The target was the copper chaperone PCu(A)C from Actinomycetota, possibly a single domain of it. Its site consisted mostly of β-strands, offering backbone hydrogen bonds and hydrophobic side chains, with loops at the margins.

Target sequence: MDIDVMLCDHAQVLQGKLFISGAGIDLVTLPAGAQPPYPVTFSVAGIIRVPWTATNSEHLLAFRLITEDGRDPLIAGPIPGDGVEAKLGGEMRFNVGRPPQLASGDEQLVPFSFTFNTLPLMEGGRFALAFELDGTEVRRLKVTVVVPSVTIQGP

The starting minibinder, of 76 residues: GRALSDEADVTLVAAGSSVEVSLWLEAPDGSLLLDQSVTVELDDDDDDDEADYRIRFSYIVDDDGDVEAEAVVTRR

The two are predicted to dock like this:
């Protein structure tokens, strides 16, 4: 069993298919002079490839947002102006059925997407979205969040 | 208060399929700022051989820092 995943501006699933716009992002640039919390929006588009041998059993796809050093990201906390290092993630615990016409050499494709709307990061930097399938890391998508500085002209 | 929402889309591709989608945000002290899950299924006796689902996770952080959360499922 394997997955294909990518970062994009938006993705959705409709009629059993992925619809992806703005694929291939690796950099999110915020407006110059932006102040935390930084609102970061992006999507993950993916396909789980489920072979016949993996049907009718429970599996786990999990993902977590981390810094490139593997630490928890600094997210806006409940106290205004304060950030908390927080574990941010999600999972799909899934069981794919086996239709009678499915042959033992066949795969089923399970399309999915996740959209993060206005994720309140307290810092820019280099991040990764790490994906695990049944407890094993299988993919890691890198993204850099850039906060351009505003430079006051000197003499 | 802040109001935030995230979405998950998934296709159940065969009868007898199910998925539980979970989203979490956990503070360093182990407290859960967000912990939501939703299960969707495609029954064996459903007329459809596949189904698309959207799960919208919504949450509001109130003035005390407490999180009010809900999840809404749409079969598309």
């Amino acid at each position: 069993m394997d997955i294909d995943v990518m970062l994009c501006d938006h993705a959705q699933v409709l009629q059993g298919k992925l619809f992806i716009s703005g694929a291939g992002i690796d950099l999110v640039t915020l407006p110059a002079g932006a102040q935390p919390p930084y609102p970061v929006t992006f999507s993950v588009a993916g396909i789980i490839r489920v072979p016949w041998t993996a049907t009718n059993s429970e599996h786990l796809l999990a993902f977590r947002l981390i810094t490139e050093d593997g630490r928890d990201p600094l997210i806006a906390g409940p106290i205004p102006g304060d950030g908390v290092e927080a574990k941010l993630g999600g999972e799909m615990r899934f069981n794919v059925g086996r239709p009678p016409q499915l042959a033992s050499g066949d795969e089923q494709l399970v399309p999915f997407s996740f959209t993060f709307n206005t994720l309140p990061l307290m810092e820019g930097g280099r991040f990764a979205l790490a994906f695990e399938l049944d407890g094993t890391e299988v993919r890691r998508l890198k993204v850099t969040v850039v906060v351009p500085s505003v430079t006051i002209q000197g003499p | 208060g802040r109001a935030l929402s995230d979405e998950a889309d998934v296709t159940l591709v065969a009868a007898g399929s199910s998925v539980e989608v979970s989203l979490w945000l956990e503070a360093p002290d182990g407290s859960l700022l967000l912990d939501q899950s939703v299960t969707v299924e495609l029954d064996d006796d459903d007329d459809d051989d596949e189904a698309d689902y959207r799960i919208r996770f919504s949450y509001i952080v109130d003035d005390d820092g407490d999180v009010e959360a809900e999840a809404v499922v749409t079969r598309r």

All structures and binding effects described here were computed, and none was measured. Each design was made from the template, the best binder up to that point, and ranked against it. Substitutions always refer to the binder, and target residues are marked as such.

The first design, p.Asp52Val, replaced a fourth-strand aspartate that lay against target Leu14 and Gln15 and hydrogen-bonded to the backbone of target Gln15 and Gly16. It ranked higher and became the template. Valine rested on target Val13, suggesting that a nonpolar contact suited this spot.

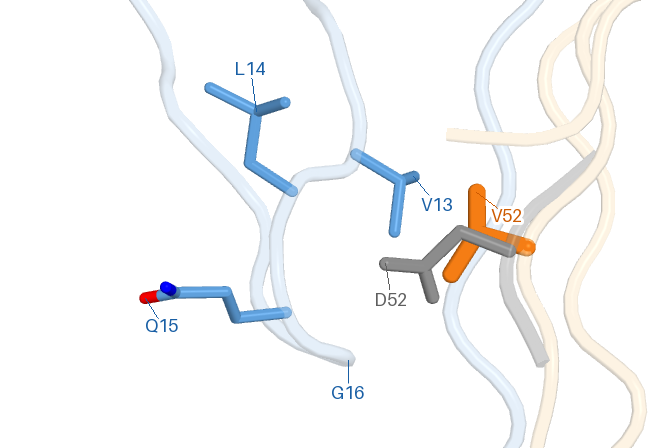
The p.Asp52Val substitution near target Val13 to Gly16, with the old side chain gray, the new one orange and target residues blue. The close-ups each come from a single predicted structure, whose polar contacts are dashed; the text follows the consensus of the predictions, so the two can differ.

In p.Ser17Asp, the original second-strand serine hydrogen-bonded to the backbone of target Gly97. The design ranked far lower. It could not be placed reliably on the target, so no contacts explained the drop.

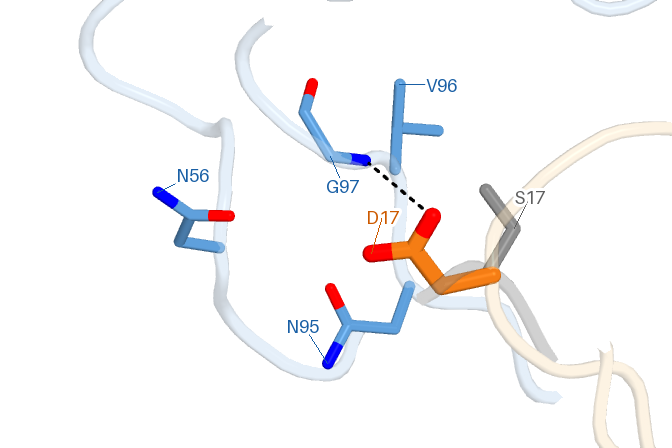
The p.Ser17Asp substitution beside target Asn95, Val96 and Gly97.

The design p.Arg2Thr/p.Ala14Asn/p.Val40Leu changed an arginine bonded to the backbone of target Gly77, a loop alanine touching target Gly97 and Pro99, and a valine without lasting target contact. Ranking higher, it became the template. Binder Thr2 kept the bond and Leu40 stayed uninvolved, while Asn14 added hydrogen bonds to target Gln108 and the Gly97 backbone. The amide was a plausible contributor, though not tested alone.

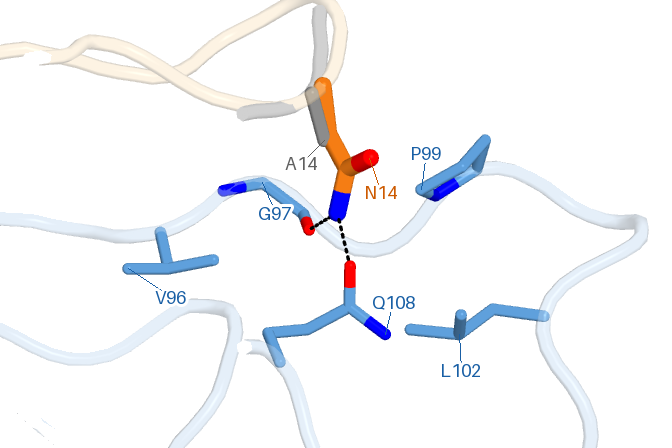
The p.Ala14Asn substitution among target Gly97, Pro99 and Gln108.

Next, p.Asp9Thr/p.Glu20His/p.Glu26Gln replaced acidic residues whose backbones paired with target Ser113, Arg93 and Lys87, respectively. This combination ranked far lower. The pairing survived, but binder Thr9 traded a hydrogen bond to the target Val13 backbone for one to target Ser113, and binder Asn14 lost its bond to target Gly97. Those losses or the reduced negative charge may have mattered.

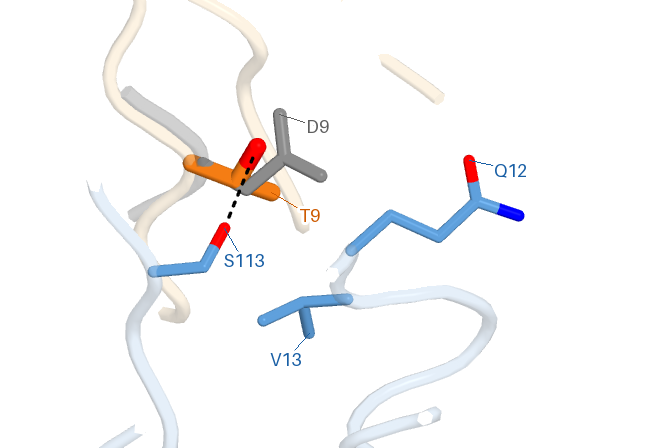
The p.Asp9Thr substitution with target Gln12, Val13 and Ser113.

The substitution p.Arg54Glu reversed the charge of a fourth-strand residue that grazed target Gln12. It ranked lower. Glutamate found no steady partner, and binder Arg76 lost its hydrogen bond to target Gln12, suggesting an indirect cost.

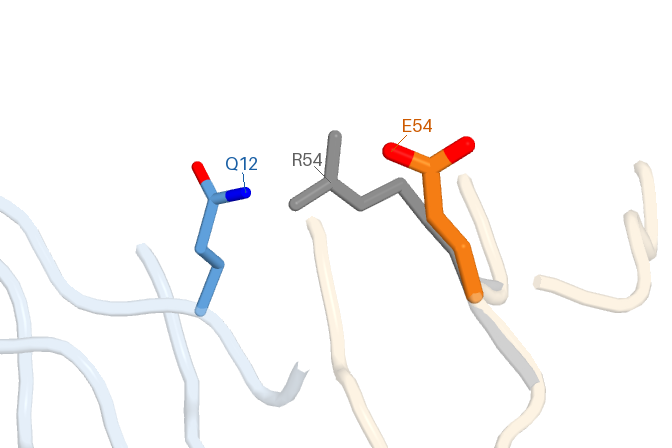
The p.Arg54Glu substitution near target Gln12.

In p.Ser5Asp/p.Pro28Asp/p.Glu50Pro, the serine had paired with the backbone of target Asn117, the loop proline had touched target Val84 and Glu85, and the glutamate had bonded to the target Gly16 backbone. The design ranked higher and was carried forward. Binder Asp5 added a hydrogen bond to target Asn117, and binder Pro50 lay on target Gly16. Binder Asp28 gained a salt bridge to target Lys87 and a backbone bond with target Glu85, perhaps because it had the NH that proline lacks. Together, these gains apparently outweighed repulsion from target Asp72 and Glu85.

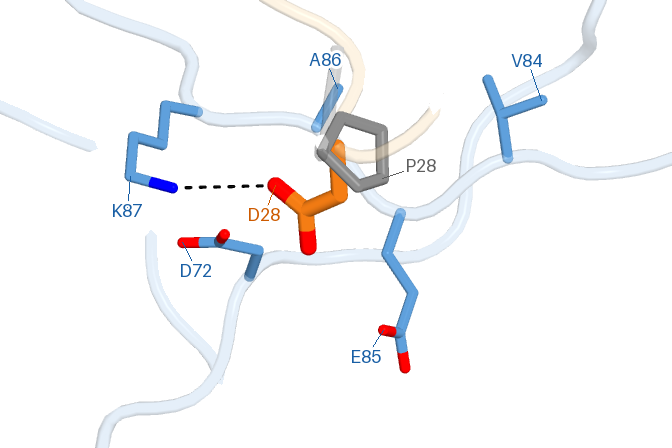
The p.Pro28Asp substitution among target Asp72, Glu85 and Lys87.

With p.Asn14Ile, a hydrocarbon replaced the amide bonded to target Gly97 and Gln108. The result ranked far lower. No dependable complex emerged, consistent with those hydrogen bonds helping to anchor the loop, although isoleucine's branching may also have fitted poorly.

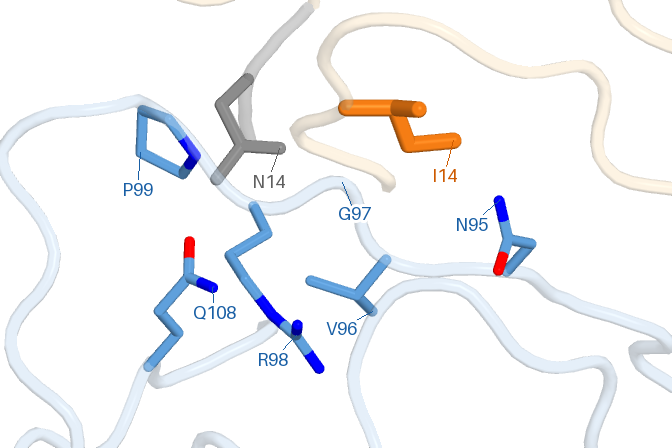
The p.Asn14Ile substitution, laid onto the template's pose, near target Gly97, Pro99 and Gln108.

The design p.Glu7Asp/p.Asp9Glu/p.Asp28Glu altered the lengths of acidic residues paired with target Thr115, Ser113 and Glu85. It ranked lower. These pairings and the salt bridge to target Lys87 persisted, while binder Thr2 lost contact with target Ala76; the cause remained unclear.

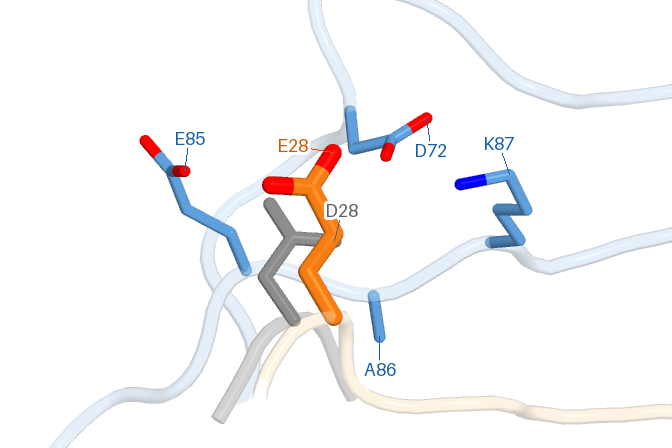
The p.Asp28Glu substitution beside target Asp72, Glu85 and Lys87.

In p.Asp28Lys/p.Arg54Lys/p.Asp63Trp, the old residues had respectively bridged to target Lys87, grazed target Gln12 and touched target Pro80. The design ranked below the template. Binder Lys28 bridged instead to target Glu85 and binder Trp63 reached target Gly77 and Pro78, but the binder's first strand lost bonds to target Ala76 and Asn117, possibly offsetting the new contacts.

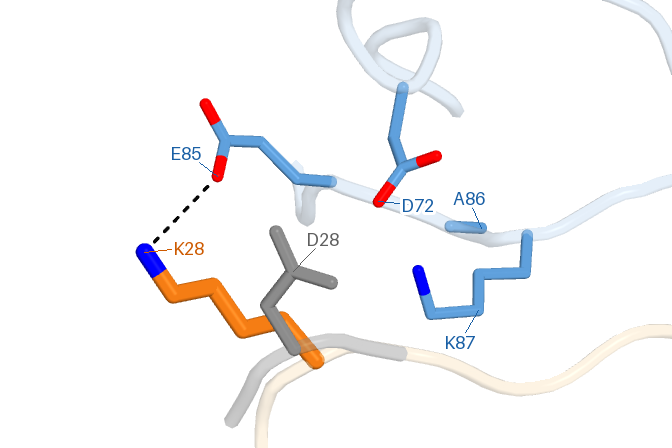
The p.Asp28Lys substitution with target Asp72, Glu85 and Lys87.

The substitutions p.Glu7Phe/p.Arg54Gln/p.Arg76Val replaced a glutamate paired with target Thr115 and two arginines near target Gln12, the latter hydrogen-bonded to it and to target Val13. They ranked lower. The binder shifted, its Phe7 touching target Leu88 and Leu119 and pairing with target Asn117. The altered strand register or the lost arginine bonds could have been responsible.

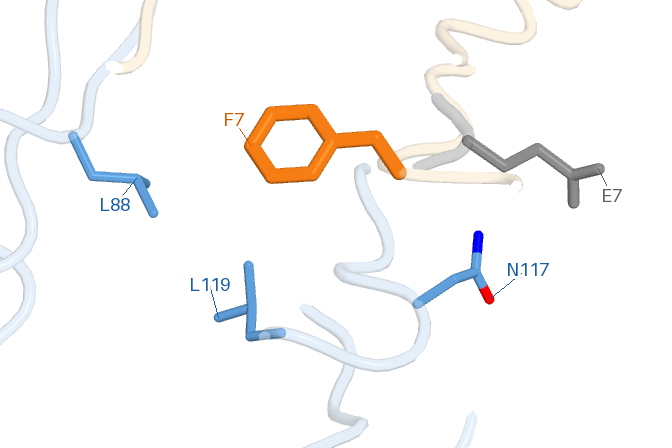
The p.Glu7Phe substitution near target Leu88, Asn117 and Leu119, with the old binder laid onto the new pose.

The design p.Ala27Phe/p.Asp28Tyr/p.Ser31Glu enlarged residues that contacted target Val84, Lys87 and Pro78, respectively. A lower rank followed. Binder Phe27 spread across target Pro78, Val84 and Ala86, but this apparently did not repay the loss of the salt bridge and the serine's contact.

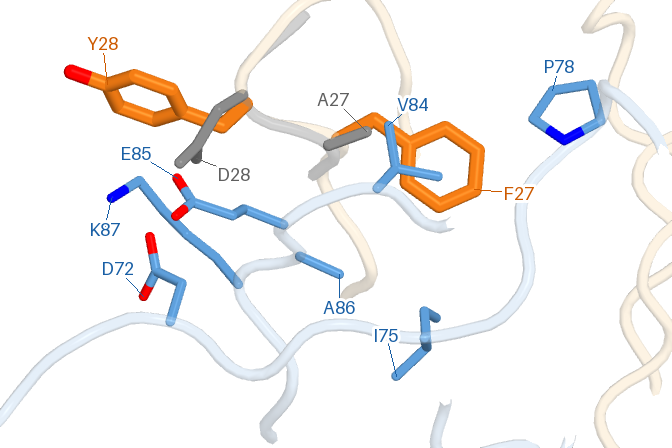
The p.Ala27Phe/p.Asp28Tyr substitutions near target Pro78 and Val84 to Lys87.

In p.Asp5Asn/p.Ala8Ile/p.Leu25Gln, the aspartate had bonded to target Asn117, the alanine had brushed target Ser113 and Phe114, and the leucine had rested on target Ile75 and Leu88. This design ranked far lower. Binder Ile8 met target Phe114, but the bonds to target Asn117 vanished and binder Gln25 lost target Ile75. Placing a polar amide among hydrophobic side chains probably contributed.

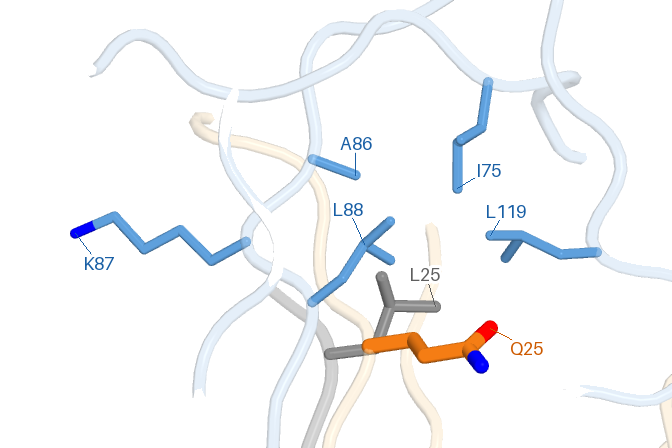
The p.Leu25Gln substitution among target Ile75, Leu88 and Leu119.

The substitution p.Tyr59Trp enlarged a fourth-strand residue with no persistent target contact. The rank was essentially unchanged, and the template stayed. Tryptophan likewise found no partner, which probably explained the indifference.

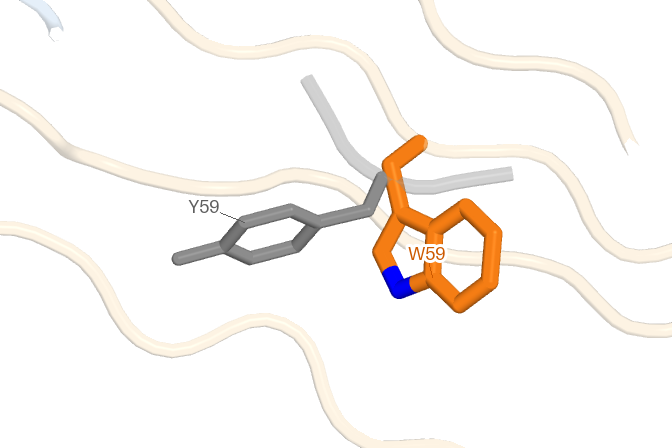
The p.Tyr59Trp substitution, with no target residue close enough to draw.

In p.Gly1Pro/p.Asp6Ala/p.Leu32Ile, the glycine had bonded to target Pro78, the aspartate had lain on target Phe114 and Phe116, and the leucine on target Pro78 and Val84. The design ranked about level and was not retained. Binder Ala6 kept both aromatic contacts, while Pro1 and Ile32 disengaged. Gains elsewhere, including binder Leu33 against target Pro78, may have compensated.

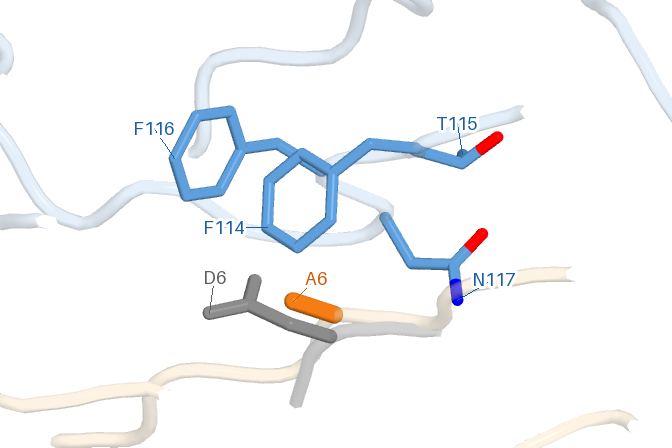
The p.Asp6Ala substitution beside target Phe114 and Phe116.

The design p.Asp6Val/p.Ser17Asp/p.Val19Ala changed the same aspartate, the serine bonded to target Gly97, and a valine on target Met92 and Phe94. It ranked higher and became the template. Binder Val6 lay on target Phe116, plausibly a better match than a carboxylate, and binder Ala19 kept both partners. Binder Asp17 retained the bond and also touched target Val96. Alone on an earlier template it had ranked far lower, so its effect seemed to depend on context.

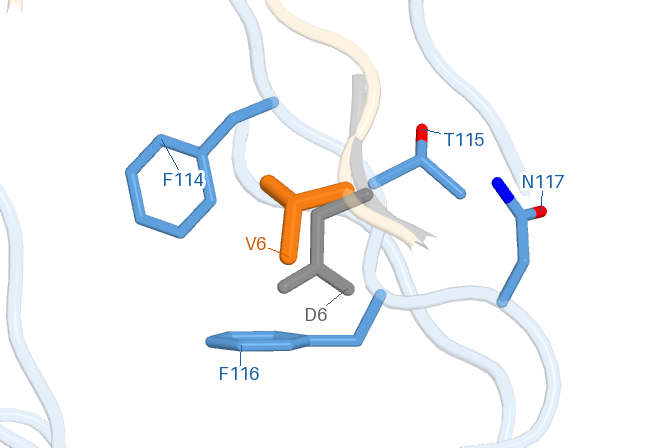
The p.Asp6Val substitution beside target Phe114 and Phe116.

With p.Asp9Thr/p.Ala19Val/p.Asp28Pro, the changes fell on an aspartate bonded to target Val13 and Ser113, the alanine on target Met92 and Phe94, and the aspartate bridging to target Lys87. The combination ranked lower. Binder Thr9 and Val19 kept those partners, but Pro28 lacked both the salt bridge and the backbone bond to target Glu85, a likely cost.

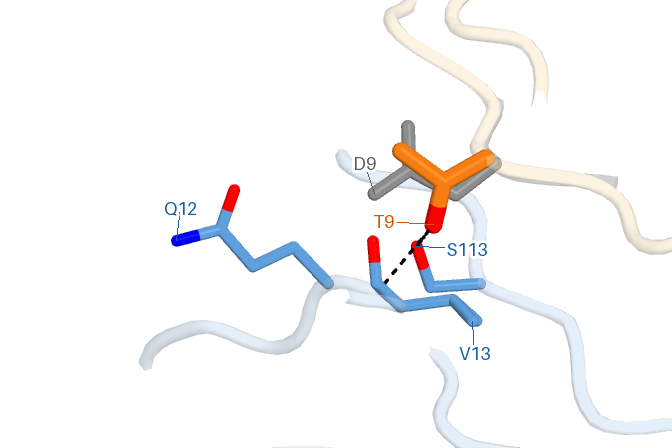
The p.Asp9Thr substitution near target Gln12, Val13 and Ser113.

The substitution p.Leu4Tyr replaced a first-strand leucine seated on target Leu88 and Phe116. It ranked lower. Tyrosine lay instead on target Leu119 and Pro120, and the binder's N-terminus lost hydrogen bonds to target Ala76 and Pro78, suggesting that the ring was too large for the leucine's place.

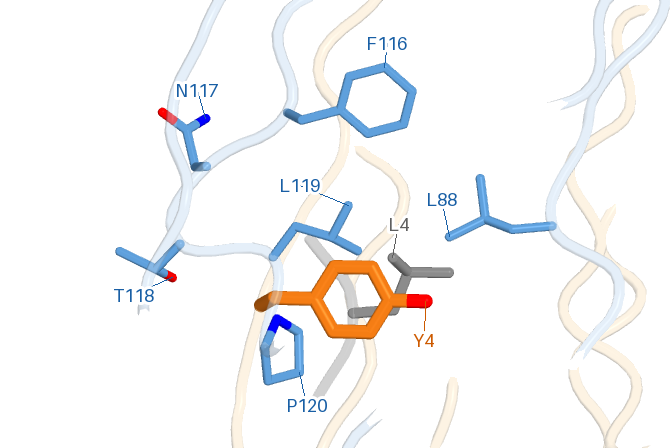
The p.Leu4Tyr substitution among target Leu88, Phe116, Leu119 and Pro120.

The best design overall carried p.Arg2Thr/p.Ser5Asp/p.Asp6Val/p.Ala14Asn/p.Ser17Asp/p.Val19Ala/p.Pro28Asp/p.Val40Leu/p.Glu50Pro/p.Asp52Val. It ranked far higher than the start, with a confidently predicted interface.

Its sequence: GTALDVEADVTLVNAGDSAEVSLWLEADDGSLLLDQSVTLELDDDDDDDPAVYRIRFSYIVDDDGDVEAEAVVTRR

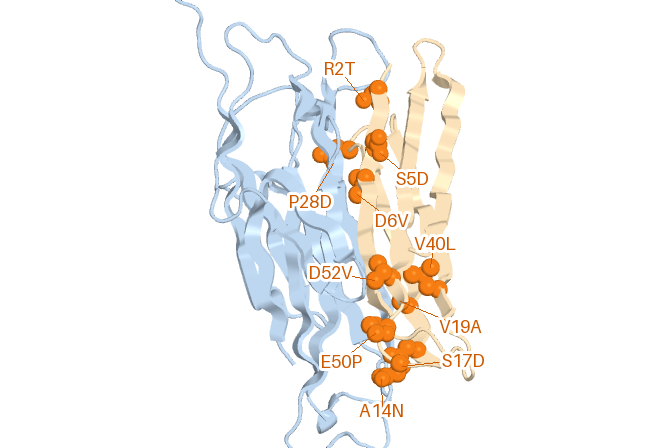
The whole final complex, with the target pale blue, the binder pale orange and side chains that differ from the start as orange spheres.

The predictions favored a binder whose first two strands paired with the target's backbone, along target Pro111 to Asn117 and Glu85 to Asn95. They preferred aliphatic side chains against hydrophobic target residues: binder Leu4 and Val6 on target Phe116, binder Leu25 on target Ile75 and Leu88, and binder Val52 on target Val13. At the margins they favored binder Asn14 for hydrogen bonds to target Gly97 and Gln108, binder Asp28 opposite target Lys87, and binder Asp9, Arg54 and Arg76 around target Gln12 and Val13. Of these preferences, only those at binder positions 4, 14, 52 and 54 were isolated by single substitutions. The predictions disfavored tyrosine at 4, isoleucine at 14 and glutamate at 54, along with combinations that made position 25 polar, removed several acidic residues from the paired strands or shifted the strand register.